# A helical minibinder against a DNA repair methyltransferase

The target is the methylated-DNA--[protein]-cysteine S-methyltransferase from Eubacteriales, possibly a single domain of it: MIYSTIASQWGQLIACIDSEDRLVGLWFENQKYFPQIPKEAVWVNCHDPNTTGTLRALLEQLTAYESGSLRHFDLKLAPQGTAFRKLIWDLLLEVPFGETLTYGELGRLAAIRLDRESMSAQAVGGAVGHNPISIVIPCHRVIGASGSLTGYAGGLDKKSALLSHEDLSNPTS

The starting binder has 71 residues: MIDEEELFKRLKKKMKEYMEEFEEFMENNGGKMTPEEIIFEFLRYMKKMLRALLITFVLYEIFRRKREKRQ

This is the structural model for those sequences.
Amino acid sequence: MIYSTIASQWGQLIACIDSEDRLVGLWFENQKYFPQIPKEAVWVNCHDPNTTGTLRALLEQLTAYESGSLRHFDLKLAPQGTAFRKLIWDLLLEVPFGETLTYGELGRLAAIRLDRESMSAQAVGGAVGHNPISIVIPCHRVIGASGSLTGYAGGLDKKSALLSHEDLSNPTS
Amino acid sequence: MIDEEELFKRLKKKMKEYMEEFEEFMENNGGKMTPEEIIFEFLRYMKKMLRALLITFVLYEIFRRKREKRQ
């Protein structure tokens, strides 16, 4: 596993990439559910001209996302979690830039995917909150039934800022 | 603005992934399977395809309704 710090307009991010060059994690500094990073962790500078693979793609795409010119991330992802949590994260990837779902709507989609009549709101909320790849897996796009912002591992200020960024960068809204 | 092209592009990619998974499974296991087992695996694959279509349709309707409300 290699780690890198990436600056963003919403705060410092820490990226984690596995030995198969897949993005495993992207966390805001001091966010909830931040992983323990091994003392012997290998750190690389994402601005090194020799940076290649997924780390370089992530930096380029985050820069484009910040400018409003990138609406869809195209990265090799390997988020770690339970089968249920990975299913929820897969569904979140379907939510387009500038769009939102409620937790109820996400639960309905999960129920369809699992061939069930309903889904635990607590289980859905837990999966959304434990998203290991901030921004790229767009859990900030999940909102309460009345439009309320009801949780985000990076804090409600970051969630609000990300949603506002996507709304301002959407020329038809 | 529903990005129908993006929803369709994502559906196409997911269906291709499911097709490749099924083909790989059958290549590795098909020679050892009874006809009944083959039929069940094909039906399981078709069920995954249909669920992907249904999820895409539900997403389209959700976003279409929200766009109309925002006007």

The site combines the target's helical residues Asp90, Leu91, Glu94, Glu105, Leu109, Ile112 and Arg113 with loop residues including Val95, Pro96 and Glu99 to Leu101. The binder lays its second helix across this surface, while its first helix reaches Glu94, Arg113 and nearby His72. All structures and outcomes here express a prediction model's judgment of the interface, and none is a laboratory measurement. Each variant is built on, and compared with, the working design, the highest-ranked sequence up to that point.

## The second helix and the target's leucines

The first variant combines E6D, L54N, I62V and K66Y. In the binder, Glu6 grazes the target's His72, Leu54 rests on Ile112, and Ile62 lies against Leu101 and Glu105. Binder Lys66 forms a salt bridge with Glu105 and a hydrogen bond to the Thr100 backbone. Predicted affinity falls sharply, and the model cannot place the binder reliably. Losing the lysine's charge along with nonpolar surface at 54 and 62 is a plausible cause, though the effects cannot be separated.

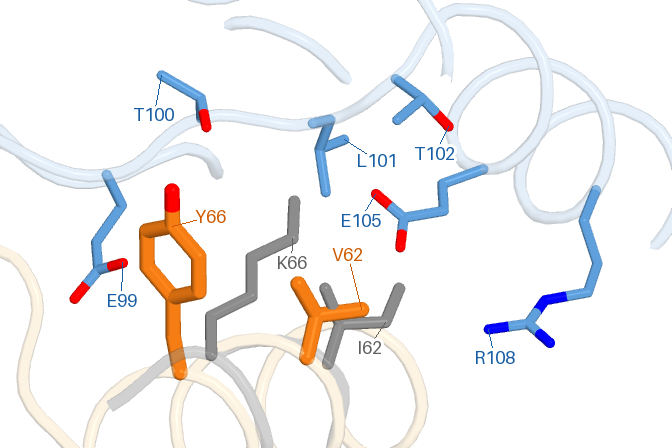
K66Y and I62V, laid onto the earlier pose near Thr100, Leu101 and Glu105, with old side chains gray, new ones orange and target residues blue. These views use one predicted model apiece and draw its polar contacts as dashes; only those that persist from model to model count as bonds in the text.

V58I adds a methylene group to binder Val58, which touches the target's Leu109. The variant ranks better and becomes the working design. Isoleucine keeps the same partner and probably fills the space beside it more completely. Elsewhere, binder Lys9 gains a hydrogen bond to His72.

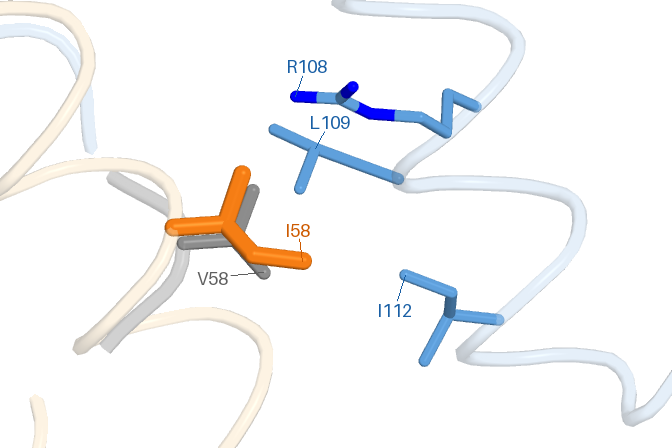
V58I beside the target's Arg108, Leu109 and Ile112.

Y60F removes the hydroxyl from binder Tyr60, which has no lasting contact with the target. Predicted affinity holds steady, and the mutation is not kept. Phenylalanine also stays clear of the target. The Lys9 hydrogen bond disappears, which suggests that it matters little.

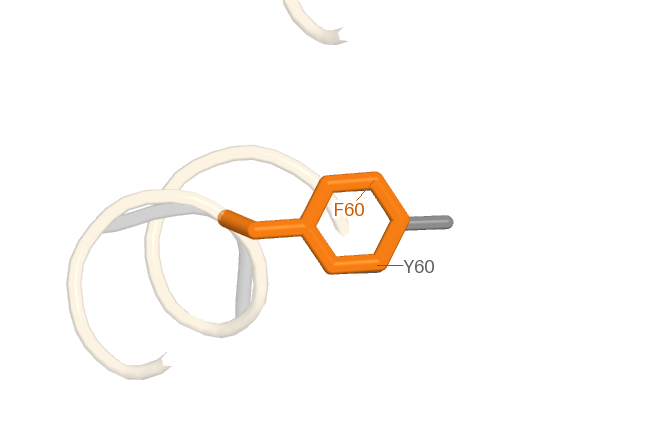
Y60F, with no target residue near enough to be drawn.

Next come L59E and R67E. Binder Leu59 sits among the target's Glu94, Leu101 and Leu109, and Arg67 touches Ser173 at the end of the target chain. This pair ranks far worse, with no dependable binding geometry. A carboxylate at 59 would face leucines and another acid, a likely penalty, although the charge reversal at 67 may contribute.

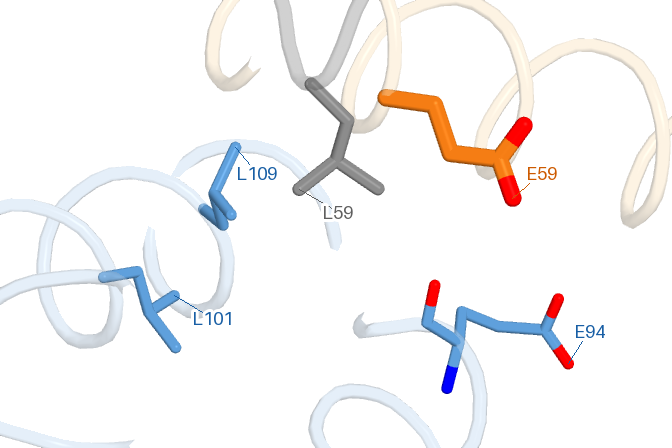
L59E among the target's Glu94, Leu101 and Leu109.

## The loop from Val95 to Leu101 and its neighbors

Y18Q, I62L, F63N and K66F arrive together. Binder Tyr18 brushes the target's Arg113, Ile62 meets Leu101 and Glu105, Phe63 covers Val95, Pro96, Glu99 and Leu101, and Lys66 holds Thr100 and Glu105. Predicted affinity drops steeply, leaving the binder's position uncertain. The chemistry looks mismatched twice over: a small amide replaces the ring on a largely nonpolar patch, and a ring replaces the charge facing an acid.

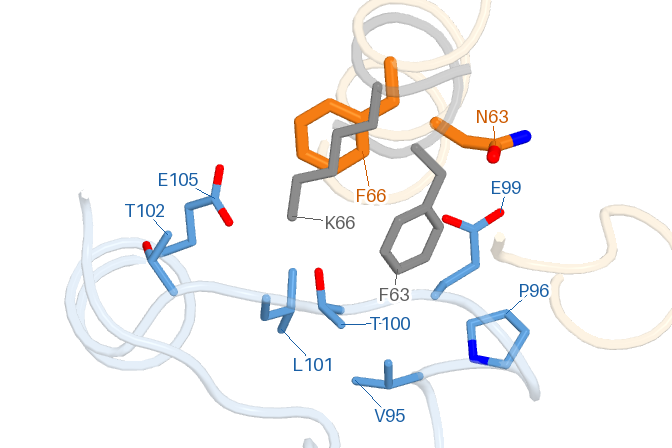
K66F and F63N, laid onto the earlier pose near the target's Pro96, Glu99, Leu101 and Glu105.

I62V is now tried alone, shortening the binder side chain that touches the target's Leu101 and Glu105. It ranks worse. Valine retains only Glu105, and may be too small to fill this space. New interactions elsewhere, from binder Arg10 to the Glu94 backbone and Lys47 to Asp115, do not compensate.

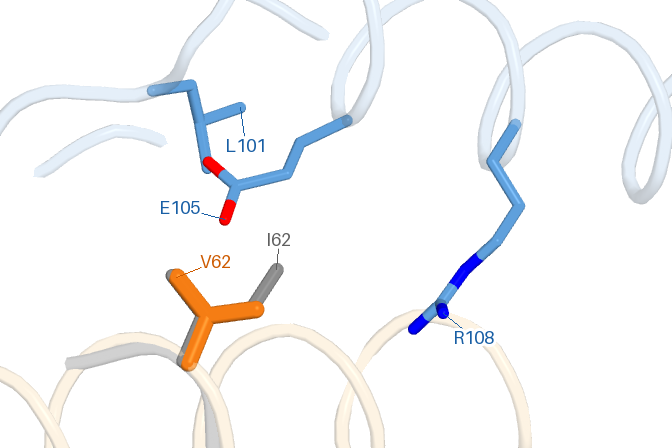
I62V near the target's Leu101, Glu105 and Arg108.

R10K and K48R exchange one basic residue for the other. Binder Arg10 lies along the target's Leu93 and Glu94 and hydrogen-bonds to the Leu93 backbone, while Lys48 has no regular partner. The ranking is essentially unchanged, so the working design stands. Lys10 preserves the hydrogen bond and the Glu94 contact, and Arg48 remains unengaged. Either long, positive side chain appears to serve at 10.

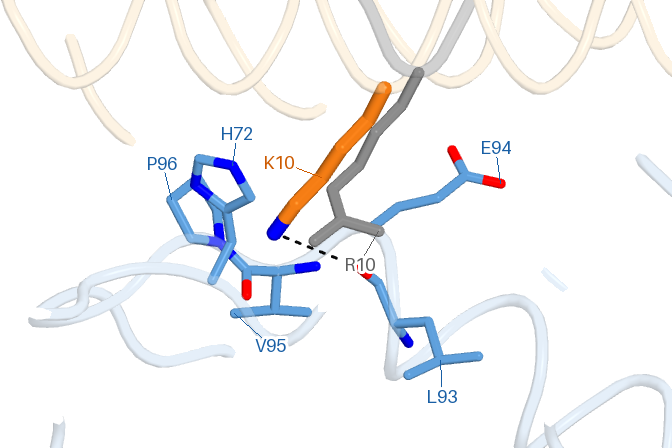
R10K beside the target's His72, Leu93 and Glu94.

## The middle of the site and its charged rim

I55V shrinks one binder isoleucine and I62M makes another longer and unbranched. Ile55 contacts the target's Leu91, Leu109, Ile112 and Arg113, and Ile62 contacts Leu101 and Glu105. Predicted affinity rises, and both mutations enter the working design. Val55 gives up Leu91 and Met62 gives up Leu101, so the local contacts do not explain the gain. On the first helix, however, Lys14 gains a salt bridge with Glu94 and Tyr18 a hydrogen bond to Arg113. The pair may let the binder settle differently, but neither mutation can be credited alone.

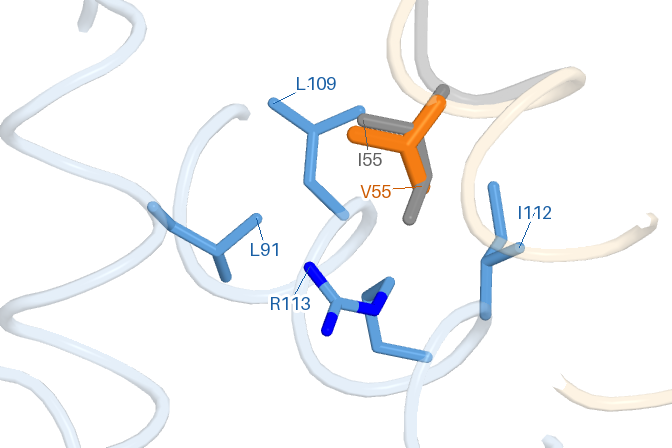
I55V among the target's Leu91, Leu109, Ile112 and Arg113.

Another variant carries E6D, Y18L, I58E and F63Y. Binder Glu6 touches the target's His72, Tyr18 hydrogen-bonds to Arg113, Ile58 rests on Leu109, and Phe63 spans Val95, Pro96 and Glu99. The combination ranks far worse. Glu58 makes a salt bridge with Arg108, but it also sets a charge against Leu109 and Ile112. Tyr63 no longer reaches Val95, Leu18 loses Arg113, and Asp6 only skims Pro96. The new ion pair apparently cannot offset polar groups on nonpolar surfaces and the lost interactions.

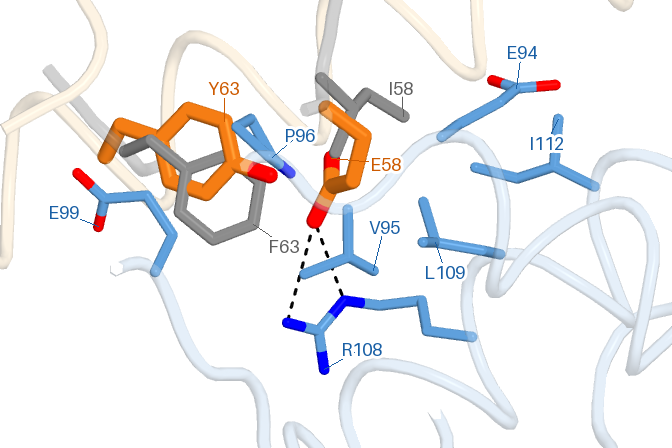
F63Y and I58E, with the target's Val95, Pro96, Glu99, Arg108 and Leu109.

K14N, A52G, L59V and R70H all shorten binder side chains. Lys14 pairs with the target's Asp90 and Glu94, though it lies near the like charge of Arg113. Ala52 grazes Arg113, Leu59 touches Glu94 and Leu109, and Arg70 pairs with Glu99. Here predicted affinity falls. Gly52 and Val59 keep their neighbors, but Asn14 and His70 make no salt bridges. Lost charge pairing is a reasonable explanation, and glycine may also weaken the helix.

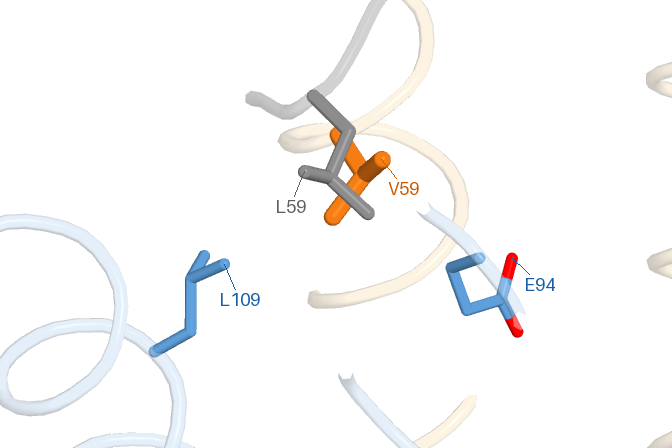
L59V beside the target's Glu94 and Leu109.

F63R changes only the binder ring that lies over the target's Val95, Pro96 and Glu99. Predicted affinity plunges, and no well-defined complex emerges. Although Glu99 offers an opposite charge, this patch seems to need a nonpolar face against its valine and proline.

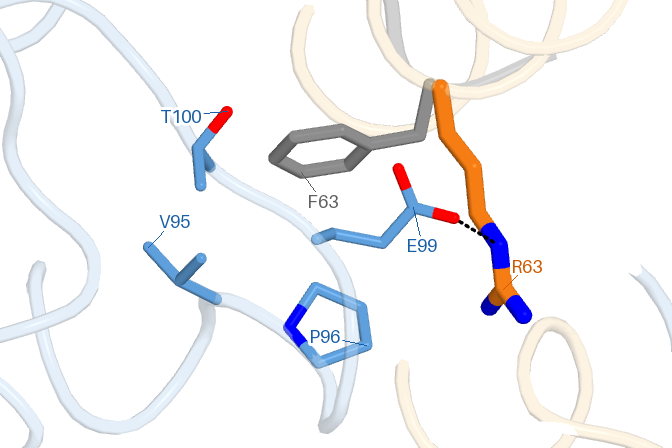
F63R near the target's Val95, Pro96, Glu99 and Thr100.

## The surface around Asp90, Glu94 and Arg113

D3F, R10W, Y18D and R51W each replace a hydrogen-bonding binder residue. Asp3 bonds to the target's His72, Arg10 to the Leu93 backbone, and Tyr18 to Arg113. Arg51 bonds to the Arg113 backbone and also touches Asp115. The variant ranks far worse and has no trustworthy placement. Rigid tryptophans probably cannot reproduce the reach and charge of the arginines, though the other mutations may share the blame.

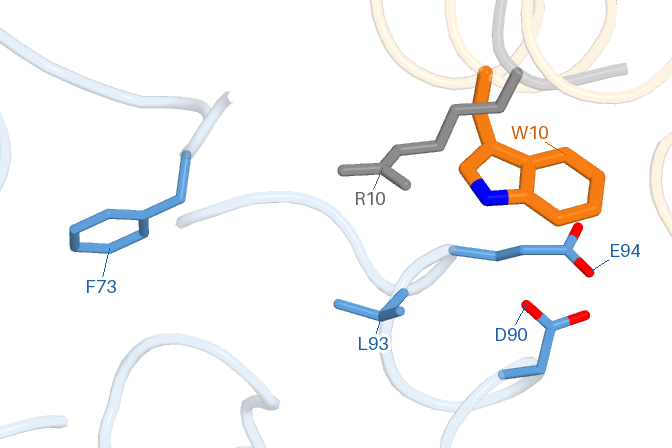
R10W near the target's Asp90, Leu93 and Glu94.

The next set is L7A, K14D, A52Q and L59P. Binder Leu7 and Ala52 lightly touch the target's Glu94 and Arg113, respectively. Lys14 bridges Asp90 and Glu94, and Leu59 contacts Glu94 and Leu109. A large fall in predicted affinity follows, with the docking unresolved. Aspartate at 14 would be repelled by the lysine's former partners, and proline is likely to disrupt the second helix. Either could suffice.

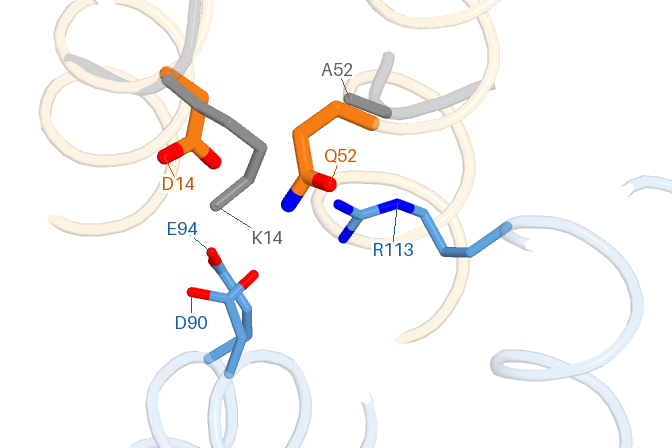
K14D and A52Q, laid onto the earlier pose near the target's Asp90, Glu94 and Arg113.

E4V, K14R, T56D and L59M revisit this region. Binder Glu4 and Thr56 have no consistent target contacts, Lys14 pairs with Asp90 and Glu94, and Leu59 meets Glu94 and Leu109. This variant ranks better, and all four mutations are carried forward. Met59 adds Leu91 to its partners, and Ala52 closes onto Arg113. Arg14 retains the Asp90 salt bridge but not the one to Glu94. Val4 stays off the target, and Asp56 just reaches Glu94. A closer fit by the flexible methionine is an attractive explanation, but it is not tested alone.

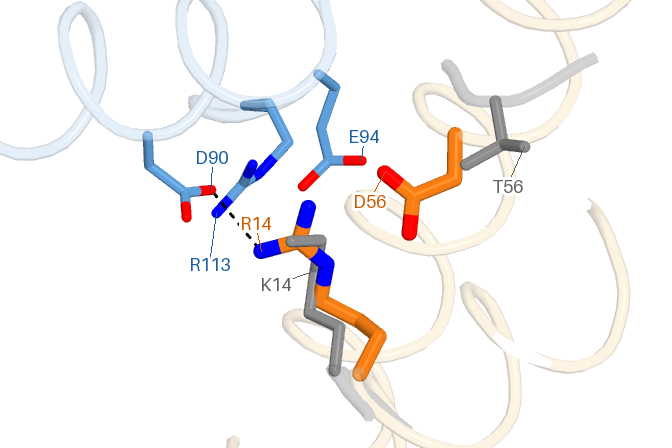
K14R and T56D, with the target's Asp90, Glu94 and Arg113.

## The contacts at Ile112 and Pro96

L54I moves the branch point of binder Leu54, which makes glancing contact with the target's Ile112. Predicted affinity stays level, and leucine is retained. Isoleucine touches Ile112 just as lightly, so the exact shape here probably matters little.

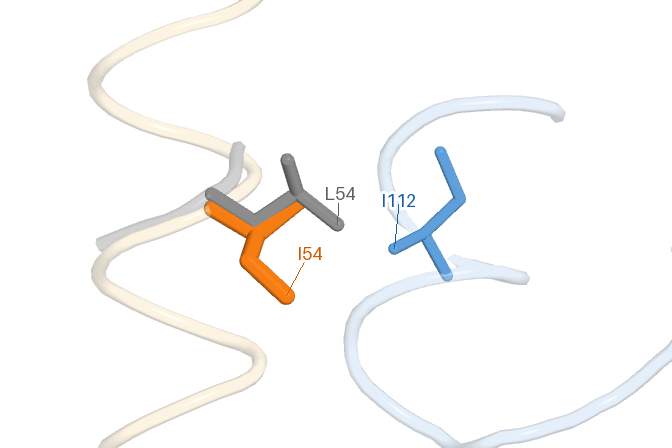
L54I beside the target's Ile112.

R10K is then paired with F63A. Binder Arg10 now forms a salt bridge with the target's Glu94, while Phe63 still covers Val95, Pro96 and Glu99. The result ranks far worse. Lys10 keeps the salt bridge, whereas Ala63 loses Val95 and Pro96 and scarcely reaches Glu99. Since R10K was tolerated in an earlier variant, removal of the ring is the likely cause.

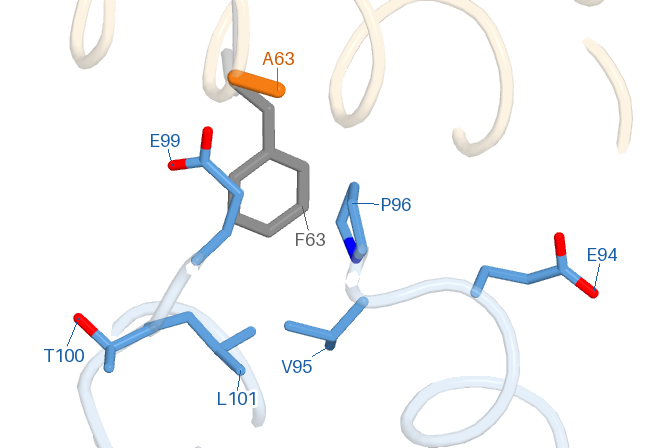
F63A near the target's Val95, Pro96, Glu99 and Leu101.

## The assembled interface

The best design carries E4V, K14R, I55V, T56D, V58I, L59M and I62M. It ranks far better than the start, and its interface is predicted with confidence.

Its sequence is: MIDVEELFKRLKKRMKEYMEEFEEFMENNGGKMTPEEIIFEFLRYMKKMLRALLVDFIMYEMFRRKREKRQ

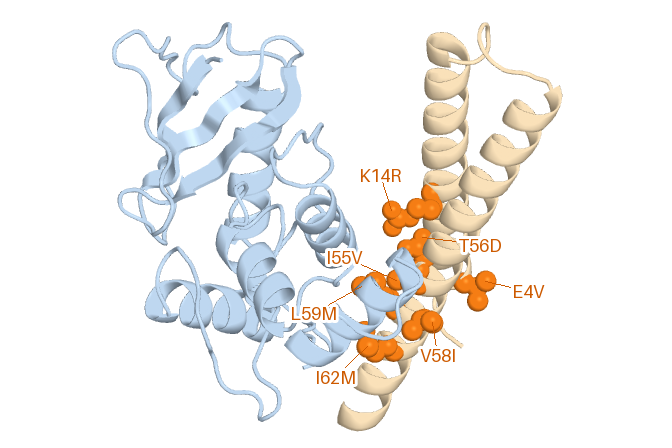
The final complex, with the target pale blue, the binder pale orange and side chains that differ from the start as orange spheres.

## What the target favors

The predictions favor a nonpolar stripe along the binder's second helix. Val55, Ile58 and Met59 gather around the target's Leu109, with Val55 also reaching Ile112 and Met59 reaching Leu91. Isoleucine outranks valine at 58 and at 62, and methionine at 59 and 62 appears in favorable combinations. Phenylalanine at 63, over Val95 and Pro96, is the clearest preference: every variant that replaces it ranks far worse, although only arginine is tested alone.

Around this stripe, the predictions favor long, positive binder side chains facing the target's acids: arginine or lysine at 10 for Glu94 and at 14 for Asp90, Lys66 for Glu105, and Arg67 and Arg70 for Glu99. Binder Tyr18 and Arg51 add hydrogen bonds to Arg113. Support for these rim positions comes from modelled contacts and combined mutations, so their individual weights are uncertain. Positions 48, 54 and 60 accept conservative changes.

The same predictions argue against acids at 14, 58 or 59, proline within the second helix, aromatic rings in place of the basic residues at 10, 51 and 66, and any loss of the phenyl ring at 63.